# Fitting an antibody to a bacterial C_GCAxxG_C_C protein

A glutamate on one of the target's loops sits among polar side chains of the antibody heavy chain, hydrogen-bonded from several directions. Around it lie a charged helical surface and loops rich in lysine. The target is a bacterial protein of the C_GCAxxG_C_C family, and the binder is an antibody Fv. Every structure and every change in binding here is predicted, and none is measured.

Target sequence: MESKIREAVDKKISGKYNCAQAVACSYADVVQSDEDALYNAAAAFGAGMGCMEGTCGAIVGAGIVLGLKYKDKARAMKALKQVLLAFKQRNGCTICKQLKGLETKKVVRECNDCVADAAEFLENVLTAE

Starting binder: VH: DVQLQESGPSLVKPSQTLSLTCSVTGDSITSGSWSWIRKFPGNRLEYMGFVGRYGYTYYNPSLKSRISITRDTSKNQYYLDLNSVTTEDTATYYCANNQLDYWGQGTLVTVSA VL: DIVLTQSPATLSVTPGNSVSLSCRASQSVYQLLHWYQQKSHESPRLLIKYADNLESGIPSRFSGSGSGTDFTLSINSVETEDFGMYFCQQSLSSPYTFGGGTKLEIK

Folding the sequences together gives this model.
Amino acid sequence: MESKIREAVDKKISGKYNCAQAVACSYADVVQSDEDALYNAAAAFGAGMGCMEGTCGAIVGAGIVLGLKYKDKARAMKALKQVLLAFKQRNGCTICKQLKGLETKKVVRECNDCVADAAEFLENVLTAE
Amino acid sequence: DVQLQESGPSLVKPSQTLSLTCSVTGDSITSGSWSWIRKFPGNRLEYMGFVGRYGYTYYNPSLKSRISITRDTSKNQYYLDLNSVTTEDTATYYCANNQLDYWGQGTLVTVSA
Amino acid sequence: DIVLTQSPATLSVTPGNSVSLSCRASQSVYQLLHWYQQKSHESPRLLIKYADNLESGIPSRFSGSGSGTDFTLSINSVETEDFGMYFCQQSLSSPYTFGGGTKLEIK
């Protein structure tokens, strides 16, 4: 499958997509879904679910892709766990406020980099099948 | 212990390209994102853009297509090119990390015939 | 763009008195708001990050408060080295934006 990592980062940088939308919408063809449907499904998960307390939106976007790809809750959950653990191994945390530095007083991972990381780990899971 | 230093011309003629270099020491430029900011006469600060950890760039829409930010990882430097300058681009230019907690000393660039 | 509005534009104070500087954001920035001091011929100096976290090496007479849209920088017992420009800056979204500044000057 052709890599969508650059496309996801470009969507996020454009300002028209939050982190979750940027990841999810980039895989519309992979999951055979309408981009508008993915855009709306992912919309609520930006900025750590609007409050910084939630999981990084890029990881949530990967979860939406995996759910639509597998259409099986056990497979989708197992696959997303792989993405989340790889993300945590690279970055040290997965929570929006921690990544943005609210707790450590230092940015842990910038949002565009989080999008790139989540897309990379999503593709690793998708191509291992 | 990150240190940043701007270098380049202090005078540029209208319609030319303003080109600046930022030299980074104490960290690799591939480990983070790196920004350009300018301060106009009258104390207005403008965030111009960044080059990111993976080489992706962001440019403030206010600069349209006039701006380019590039890097040379072998020299640990990144660069600002601002095309088609006018006297309104006269400002002090700063390089900084993208978190804006490490700044260069700034370099005044005057755009004048 | 997220607009940051600082007030007052100029604040005149006698050393030893206390002051408060205001920054209002056009939309919530949570606590992703930072304060800088800039003296003549110097680079901006980070004073406070994440609304209320005092940067290492900054005197304890500086403090910050607020979240969402309304933020305050306070200086207790202003000293002569405190005169200069003060800027707020948001890091929620690109482009990062700065307030128009407050000039703190001797009365």
């Amino acid at each position: 499958m052709e890599s969508k990592i650059r496309e996801a980062v470009d969507k996020k940088i454009s300002g028209k997509y939050n982190c979750a939308q940027a990841v999810a919408c980039s895989y519309a063809d992979v999951v055979q879904s309408d981009e508008d449907a993915l855009y709306n499904a992912a919309a609520a998960f930006g900025a750590g679910m609007g409050c910084m307390e939630g999981t990084c939106g890029a990881i949530v976007g990967a979860g939406i892709v995996l759910g639509l790809k597998y259409k099986d809750k056990a497979r989708a959950m197992k696959a997303l766990k792989q993405v989340l653990l790889a993300f945590k191994q690279r970055n040290g945390c997965t929570i929006c406020k921690q990544l943005k530095g609210l707790e450590t007083k230092k940015v842990v991972r910038e949002c565009n980099d989080c999008v790139a990381d989540a897309a990379e780990f999503l593709e690793n899971v998708l191509t291992a099948e | 212990d990150v240190q940043l230093q701007e270098s380049g011309p202090s005078l540029v003629k209208p319609s030319q390209t303003l080109s600046l270099t930022c030299s980074v020491t104490g960290d690799s430029i591939t480990s983070g994102s790196w920004s350009w900011i300018r301060k106009f006469p009258g104390n207005r600060l403008e965030y111009m853009g960044f080059v990111g950890r993976y080489g992706y760039t962001y440019y403030n829409p206010s600069l349209k297509s006039r701006i380019s930010i590039t890097r040379d990882t072998s020299k640990n430097q990144y660069y600002l090119d601002l095309n088609s300058v006018t006297t309104e681009d006269t400002a002090t230019y700063y390089c900084a990390n993208n978190q804006l907690d490490y700044w260069g000393q700034g370099t005044l660039v005057t755009v004048s015939a | 763009d997220i607009v940051l509005t600082q007030s007052p534009a100029t604040l005149s104070v006698t050393p030893g008195n206390s002051v408060s500087l205001s920054c209002r954001a056009s939309q919530s920035v949570y606590q992703l708001l930072h304060w800088y001091q800039q003296k003549s011929h110097e680079s901006p100096r980070l004073l406070i990050k994440y609304a209320d976290n005092l940067e290492s090496g900054i005197p304890s007479r500086f403090s910050g408060s607020g979240s969402g849209t309304d933020f305050t920088l306070s200086i207790n017992s202003v000293e002569t080295e405190d005169f200069g420009m003060y800027f707020c800056q948001q890091s929620l979204s690109s482009p990062y934006t700065f307030g128009g500044g407050t000039k703190l000057e001797i009365k």

H: and L: mark the binder's heavy and light chains, numbered sequentially rather than by an antibody scheme. Unprefixed residues, such as that glutamate, E110, belong to the target. Each trial mutates the parent, the best design so far.

## The heavy chain at E110 and D113

Q: H:S33 in CDR-H1 hydrogen-bonds to E110. H:Y54 in CDR-H2 hydrogen-bonds to R109 and D117 and rests on D113 and A116. What do H:S33R and H:Y54V do together?

A: They are predicted to be strongly deleterious, with no reliable pose. Arginine may be too long for the serine's place, and valine cannot make the tyrosine's side-chain hydrogen bonds. Either could be responsible.

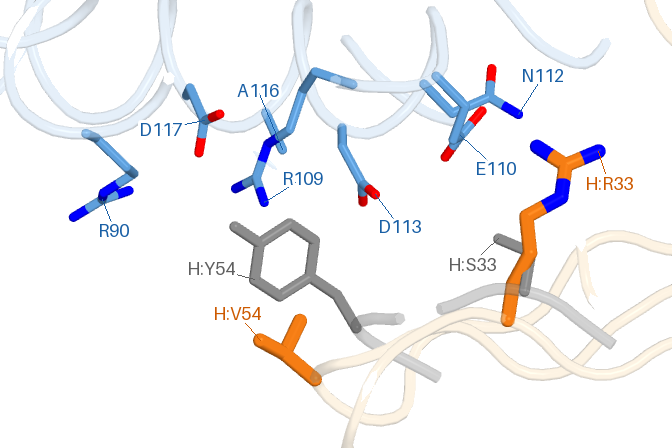
H:S33R and H:Y54V near target R109, E110, D113 and D117, with old side chains gray, new ones orange and target residues blue. In every panel, a dashed line is a polar contact in that particular model; the text counts only contacts that most of the models share.

Q: H:R53 forms a salt bridge with D113, but also lies against the like-charged R109. How does H:R53Y fare?

A: It comes out behind in the prediction, and its placement is uncertain. The salt bridge is probably worth more than relief from the nearby positive charge.

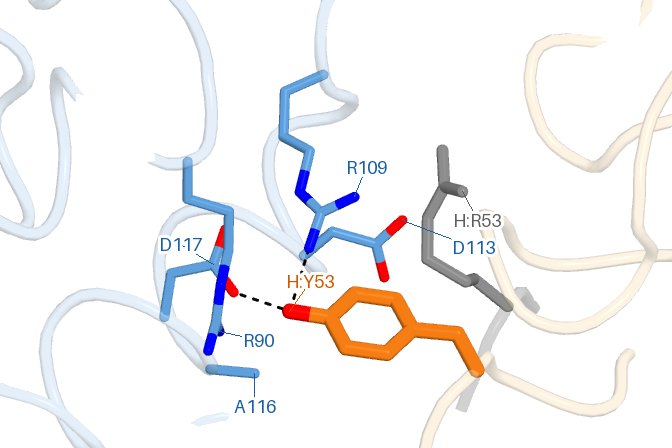
H:R53Y with target R109 and D113.

## CDR-L2 and the K105 loop

Q: L:Y50 hydrogen-bonds to the K100 backbone and lies against G101, L102 and K105. What happens with L:Y50W?

A: The variant is expected to be a much weaker binder, and no trustworthy pose emerges. Tryptophan is bulkier and lacks the hydroxyl, so it may fit this loop poorly.

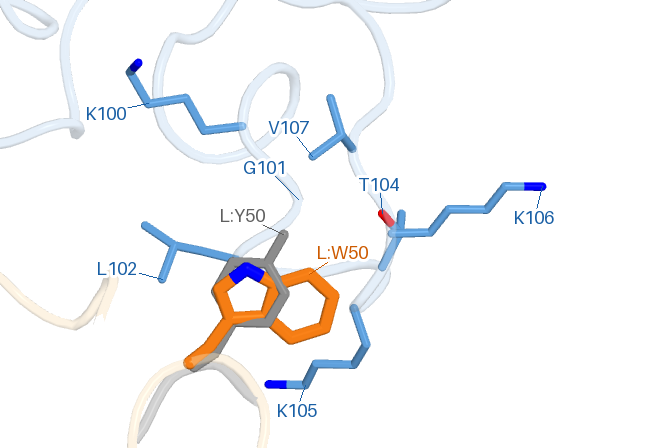
L:Y50W laid onto the parent's pose, with target K100, G101, L102 and K105.

Q: H:T57 only grazes I13, while L:N53 rests on K105. What about H:T57W with L:N53I?

A: The pair falls far behind in the prediction. Without a dependable pose, contacts cannot explain the loss or assign it to either mutation.

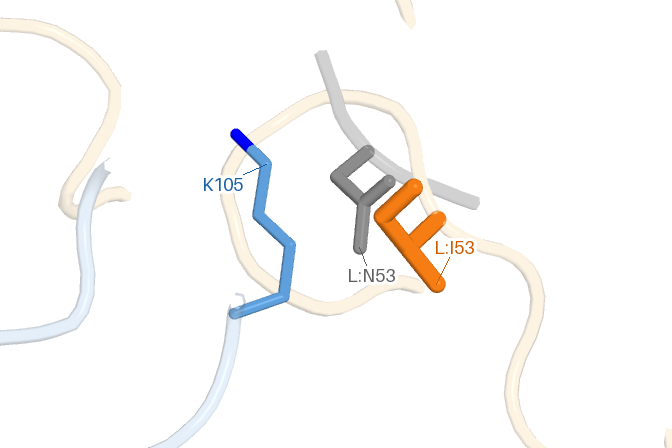
L:N53I beside target K105.

Q: With L:N53 still against K105, what does L:N53T do alone?

A: It is predicted to be beneficial, and L:T53 joins the parent. Threonine touches the same lysine, so the contacts leave the gain unexplained.

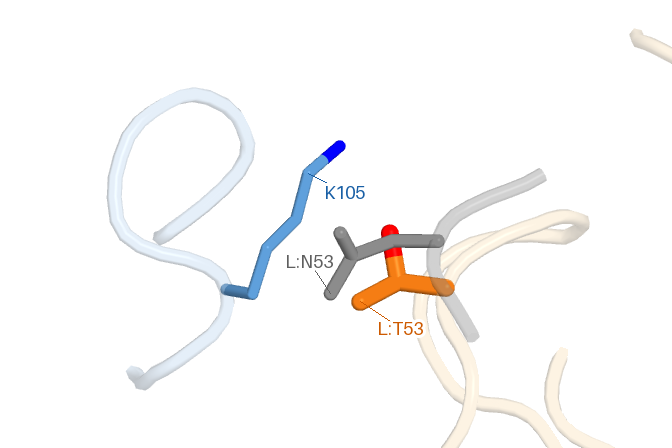
L:N53T beside target K105.

## CDR-H2 at V9 and I13

Q: H:F50 touches I13. H:Y56 covers V9, I13 and N112 and hydrogen-bonds to D113. How do H:F50W and H:Y56R fare?

A: A much weaker binder is expected, with no convincing pose. A larger ring could crowd the site, or arginine could suit the nonpolar patch poorly. This trial cannot separate the two.

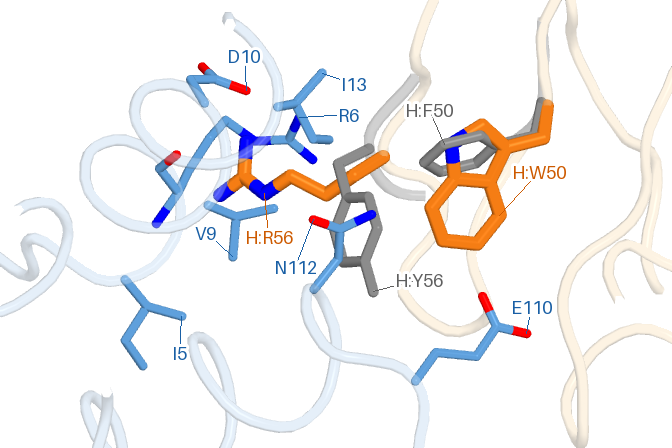
H:F50W and H:Y56R laid onto the parent's pose, with target V9, I13 and N112.

## The light chain around M52 and K100

Q: L:L32 in CDR-L1 sits against M52 and L102, and L:D52 just brushes K105. What follows from L:L32I and L:D52S?

A: The combination is predicted to be neutral, so the parent stays. The pose shifts, leaving L:I32 faintly touching A47 and L:S52 without a lasting contact. L:Y30 and L:Y50 lose their hydrogen bonds to the target backbone, perhaps offset as L:Y30 meets A47 and both L:Q31 and L:Y50 meet M52.

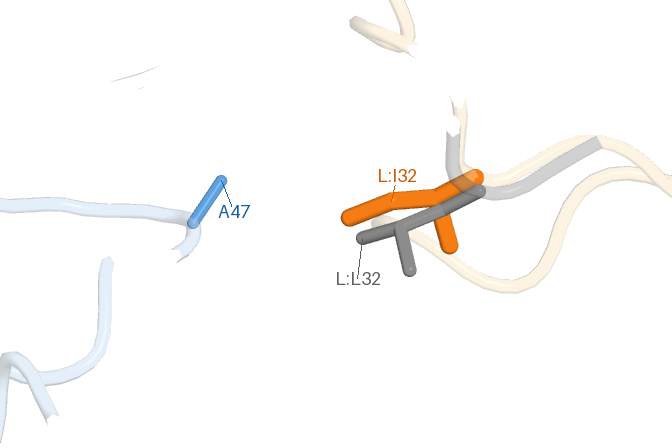
L:L32I near target A47, with the parent laid onto the new pose.

Q: In CDR-L3, L:L92 hardly reaches K100 and L:S94 has no persistent partner. What do L:L92I and L:S94E bring?

A: They come out ahead in the prediction, and both are carried forward. L:I92 settles against K100, and L:E94 hydrogen-bonds to N112. A carboxylate is a good acceptor for an asparagine amide, and isoleucine can lean on a lysine's carbon chain, so either or both may help.

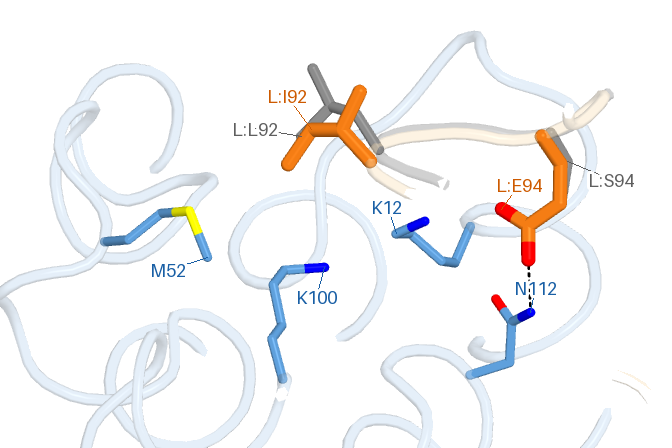
L:L92I and L:S94E with target K100 and N112.

## Around V107, K100 and D113

Q: H:Q99 in CDR-H3 touches V107 and hydrogen-bonds to E110, while framework residue L:K49 lies against K105. How do H:Q99I and L:K49W fare?

A: The prediction puts them far behind. Both new side chains touch V107, but H:I99 meets E110 without a hydrogen bond. H:S33 loses its bond to E110 too, and L:Y30 lets go of G50 and M52. Covering a carboxylate while removing its partners is probably costly, though the tryptophan may also contribute.

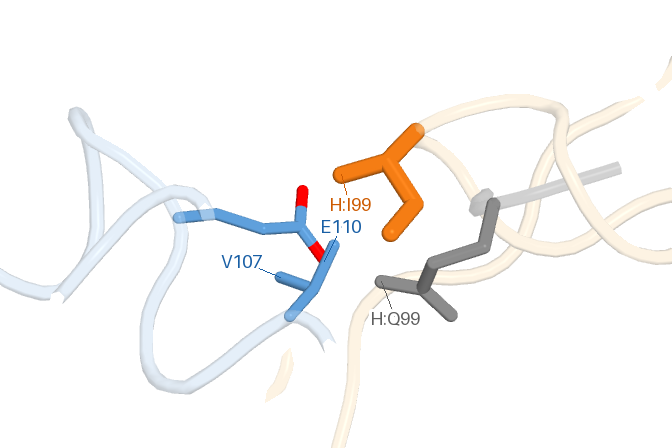
H:Q99I with target V107 and E110.

Q: L:L32 contacts M52 and L102, close to K100. What is the effect of L:L32E?

A: It is predicted to be deleterious. L:E32 forms a salt bridge with K100, but the pose moves. Despite some new contacts elsewhere, H:R53 leaves R109, and H:Y54 loses its hold on D113 and D117. The new charge pair apparently does not repay those losses.

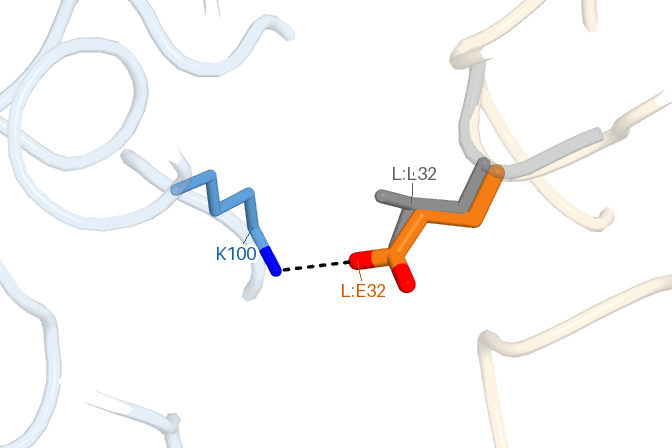
L:L32E beside target K100, with the parent laid onto the new pose.

Q: H:R53 still pairs with D113 beside R109. What does H:R53Y do in the current parent?

A: This time the binder is expected to be much weaker. H:Y53 rests on D113 but cannot form a salt bridge, which again suggests that the charge matters.

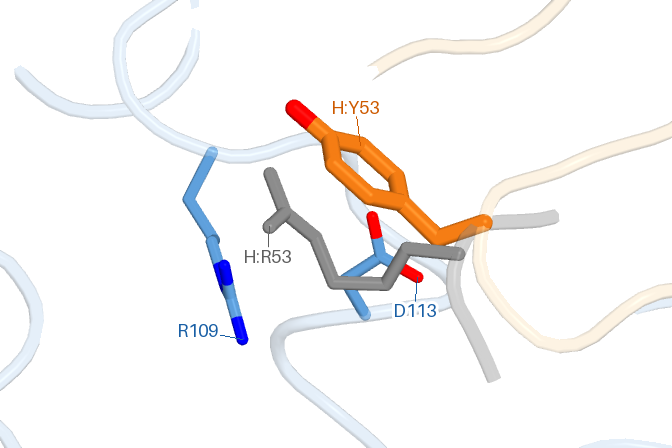
H:R53Y against target R109 and D113.

Q: What if H:R53Y, at that same salt bridge, is combined with L:L32R, replacing the leucine on M52 and L102?

A: The pair is predicted to be strongly deleterious and yields no credible pose. H:R53Y alone already costs a lot, so this says little about L:R32.

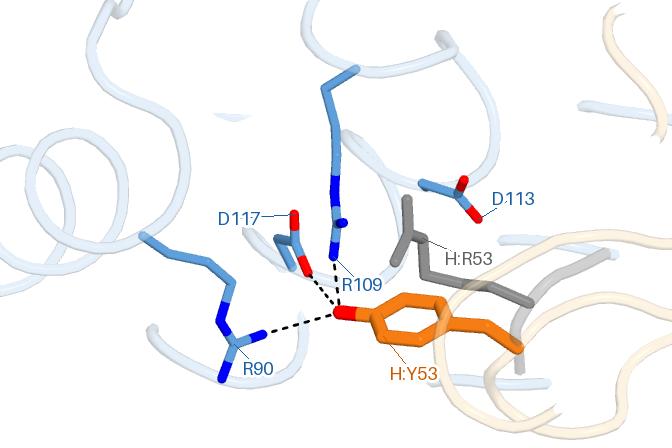
H:R53Y with target R90, R109, D113 and D117.

## The aromatic side chains

Q: H:Y58 rests on I13. L:Y50 now hydrogen-bonds to the backbones of K100 and V107 and lies along G101, L102 and K105. What do H:Y58I and L:Y50I do?

A: They come out far behind in the prediction. H:I58 still touches I13, while L:I50 keeps only L102 and K105, and L:D52 gains a salt bridge with K105. The missing backbone hydrogen bonds are a plausible cause, consistent with L:Y50W, but H:Y58I may share the blame.

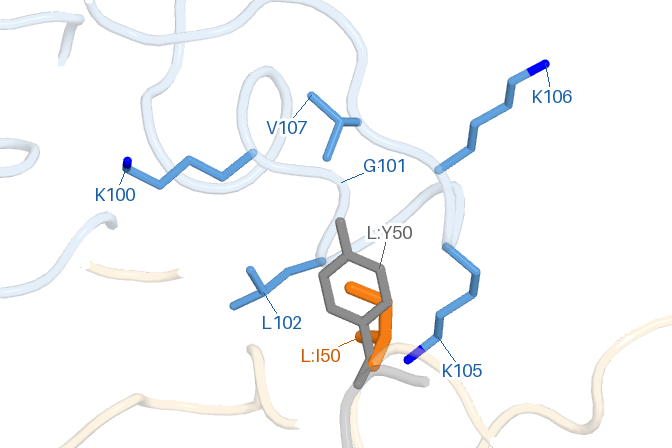
L:Y50I with target K100, G101, L102, K105 and V107.

Q: H:Y56 spans V9, I13 and N112 and hydrogen-bonds to both the side chain and backbone of D113. How does H:Y56D compare?

A: It is expected to be a weaker binder. H:D56 touches V9 and hydrogen-bonds to N112 but loses I13 and D113. Some contacts appear elsewhere, while H:R53 and H:Y54 loosen their grip on R109. A short acid probably cannot replace a ring that covers nonpolar surface and reaches an aspartate.

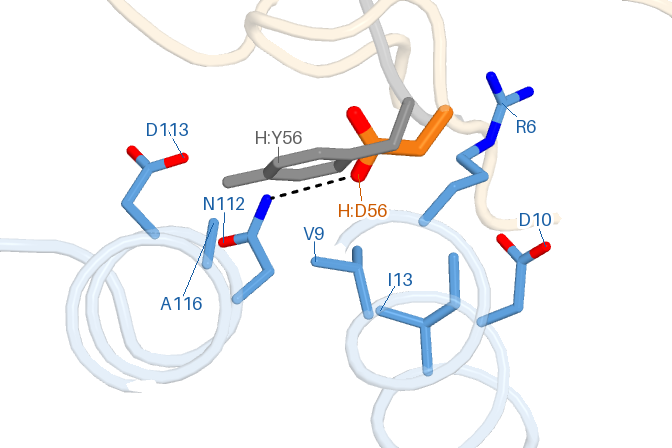
H:Y56D with target V9, I13, N112 and D113.

Q: H:F50 now only skims I13 and N112. Does H:F50I matter?

A: It is predicted to be neutral and is not kept. H:I50 grazes N112, and H:Y56 trades several contacts for one with R6. The phenylalanine ring seems to contribute little directly.

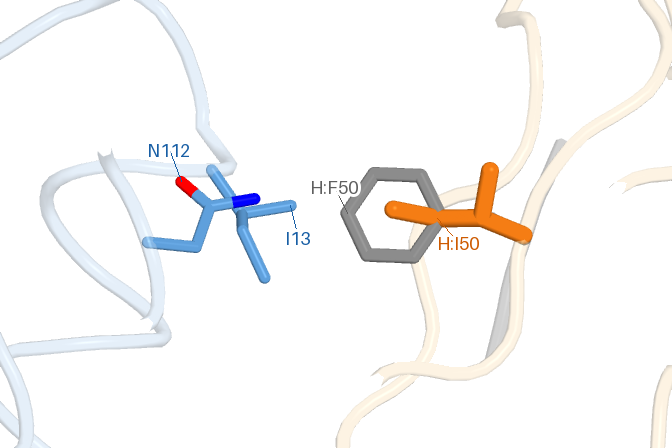
H:F50I near target I13 and N112.

Q: L:L32 remains against M52 and L102. What does L:L32F do?

A: The mutation comes out ahead in the prediction and is kept. L:F32 retains both contacts and adds K100, although the hydrogen bonds from L:Y30 to G50 and L:Y50 to V107 disappear. The broad ring probably covers this patch more fully than leucine, isoleucine or glutamate.

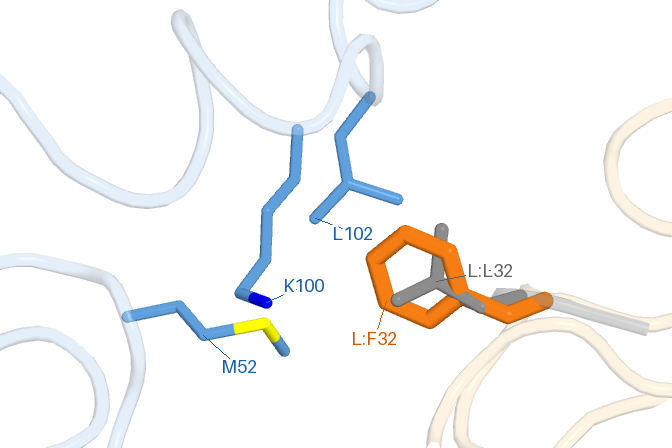
L:L32F with target M52, K100 and L102.

## The whole interface

The best design carries L:L32F, L:N53T, L:L92I and L:S94E. It is expected to be a much stronger binder than the start, and its interface is modelled with confidence.

Final binder: VH: DVQLQESGPSLVKPSQTLSLTCSVTGDSITSGSWSWIRKFPGNRLEYMGFVGRYGYTYYNPSLKSRISITRDTSKNQYYLDLNSVTTEDTATYYCANNQLDYWGQGTLVTVSA VL: DIVLTQSPATLSVTPGNSVSLSCRASQSVYQFLHWYQQKSHESPRLLIKYADTLESGIPSRFSGSGSGTDFTLSINSVETEDFGMYFCQQSISEPYTFGGGTKLEIK

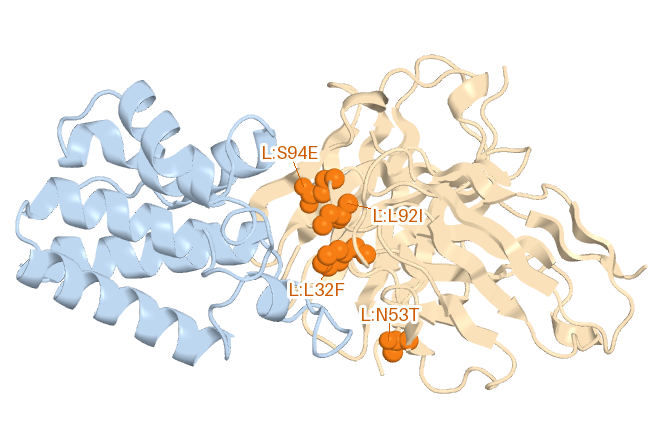
The final complex, with the target pale blue, the binder pale orange and the mutated side chains as orange spheres.

The predictions favor keeping the heavy chain's core: a positive H:R53 opposite D113, H:Y54 reaching R109 and D117, and H:Y56 spanning V9, N112 and D113. E110 appears to want polar partners, supplied by H:S33, H:N98 and H:Q99. The evidence for H:S33, H:Y54 and H:Q99 comes only from paired mutations, and H:N98 is untested.

On the light chain, they favor L:Y50 against the K100 backbone, an aromatic L:F32 over M52, K100 and L102, and a small L:T53 beside K105. They also favor L:I92 and L:E94 as a pair, near K100 and N112.

The changes to avoid are tyrosine at H:53, tryptophan at L:50, and acids at H:56 or L:32. In these models, a new salt bridge or hydrogen bond is a poor trade when it disturbs the contacts already holding the site.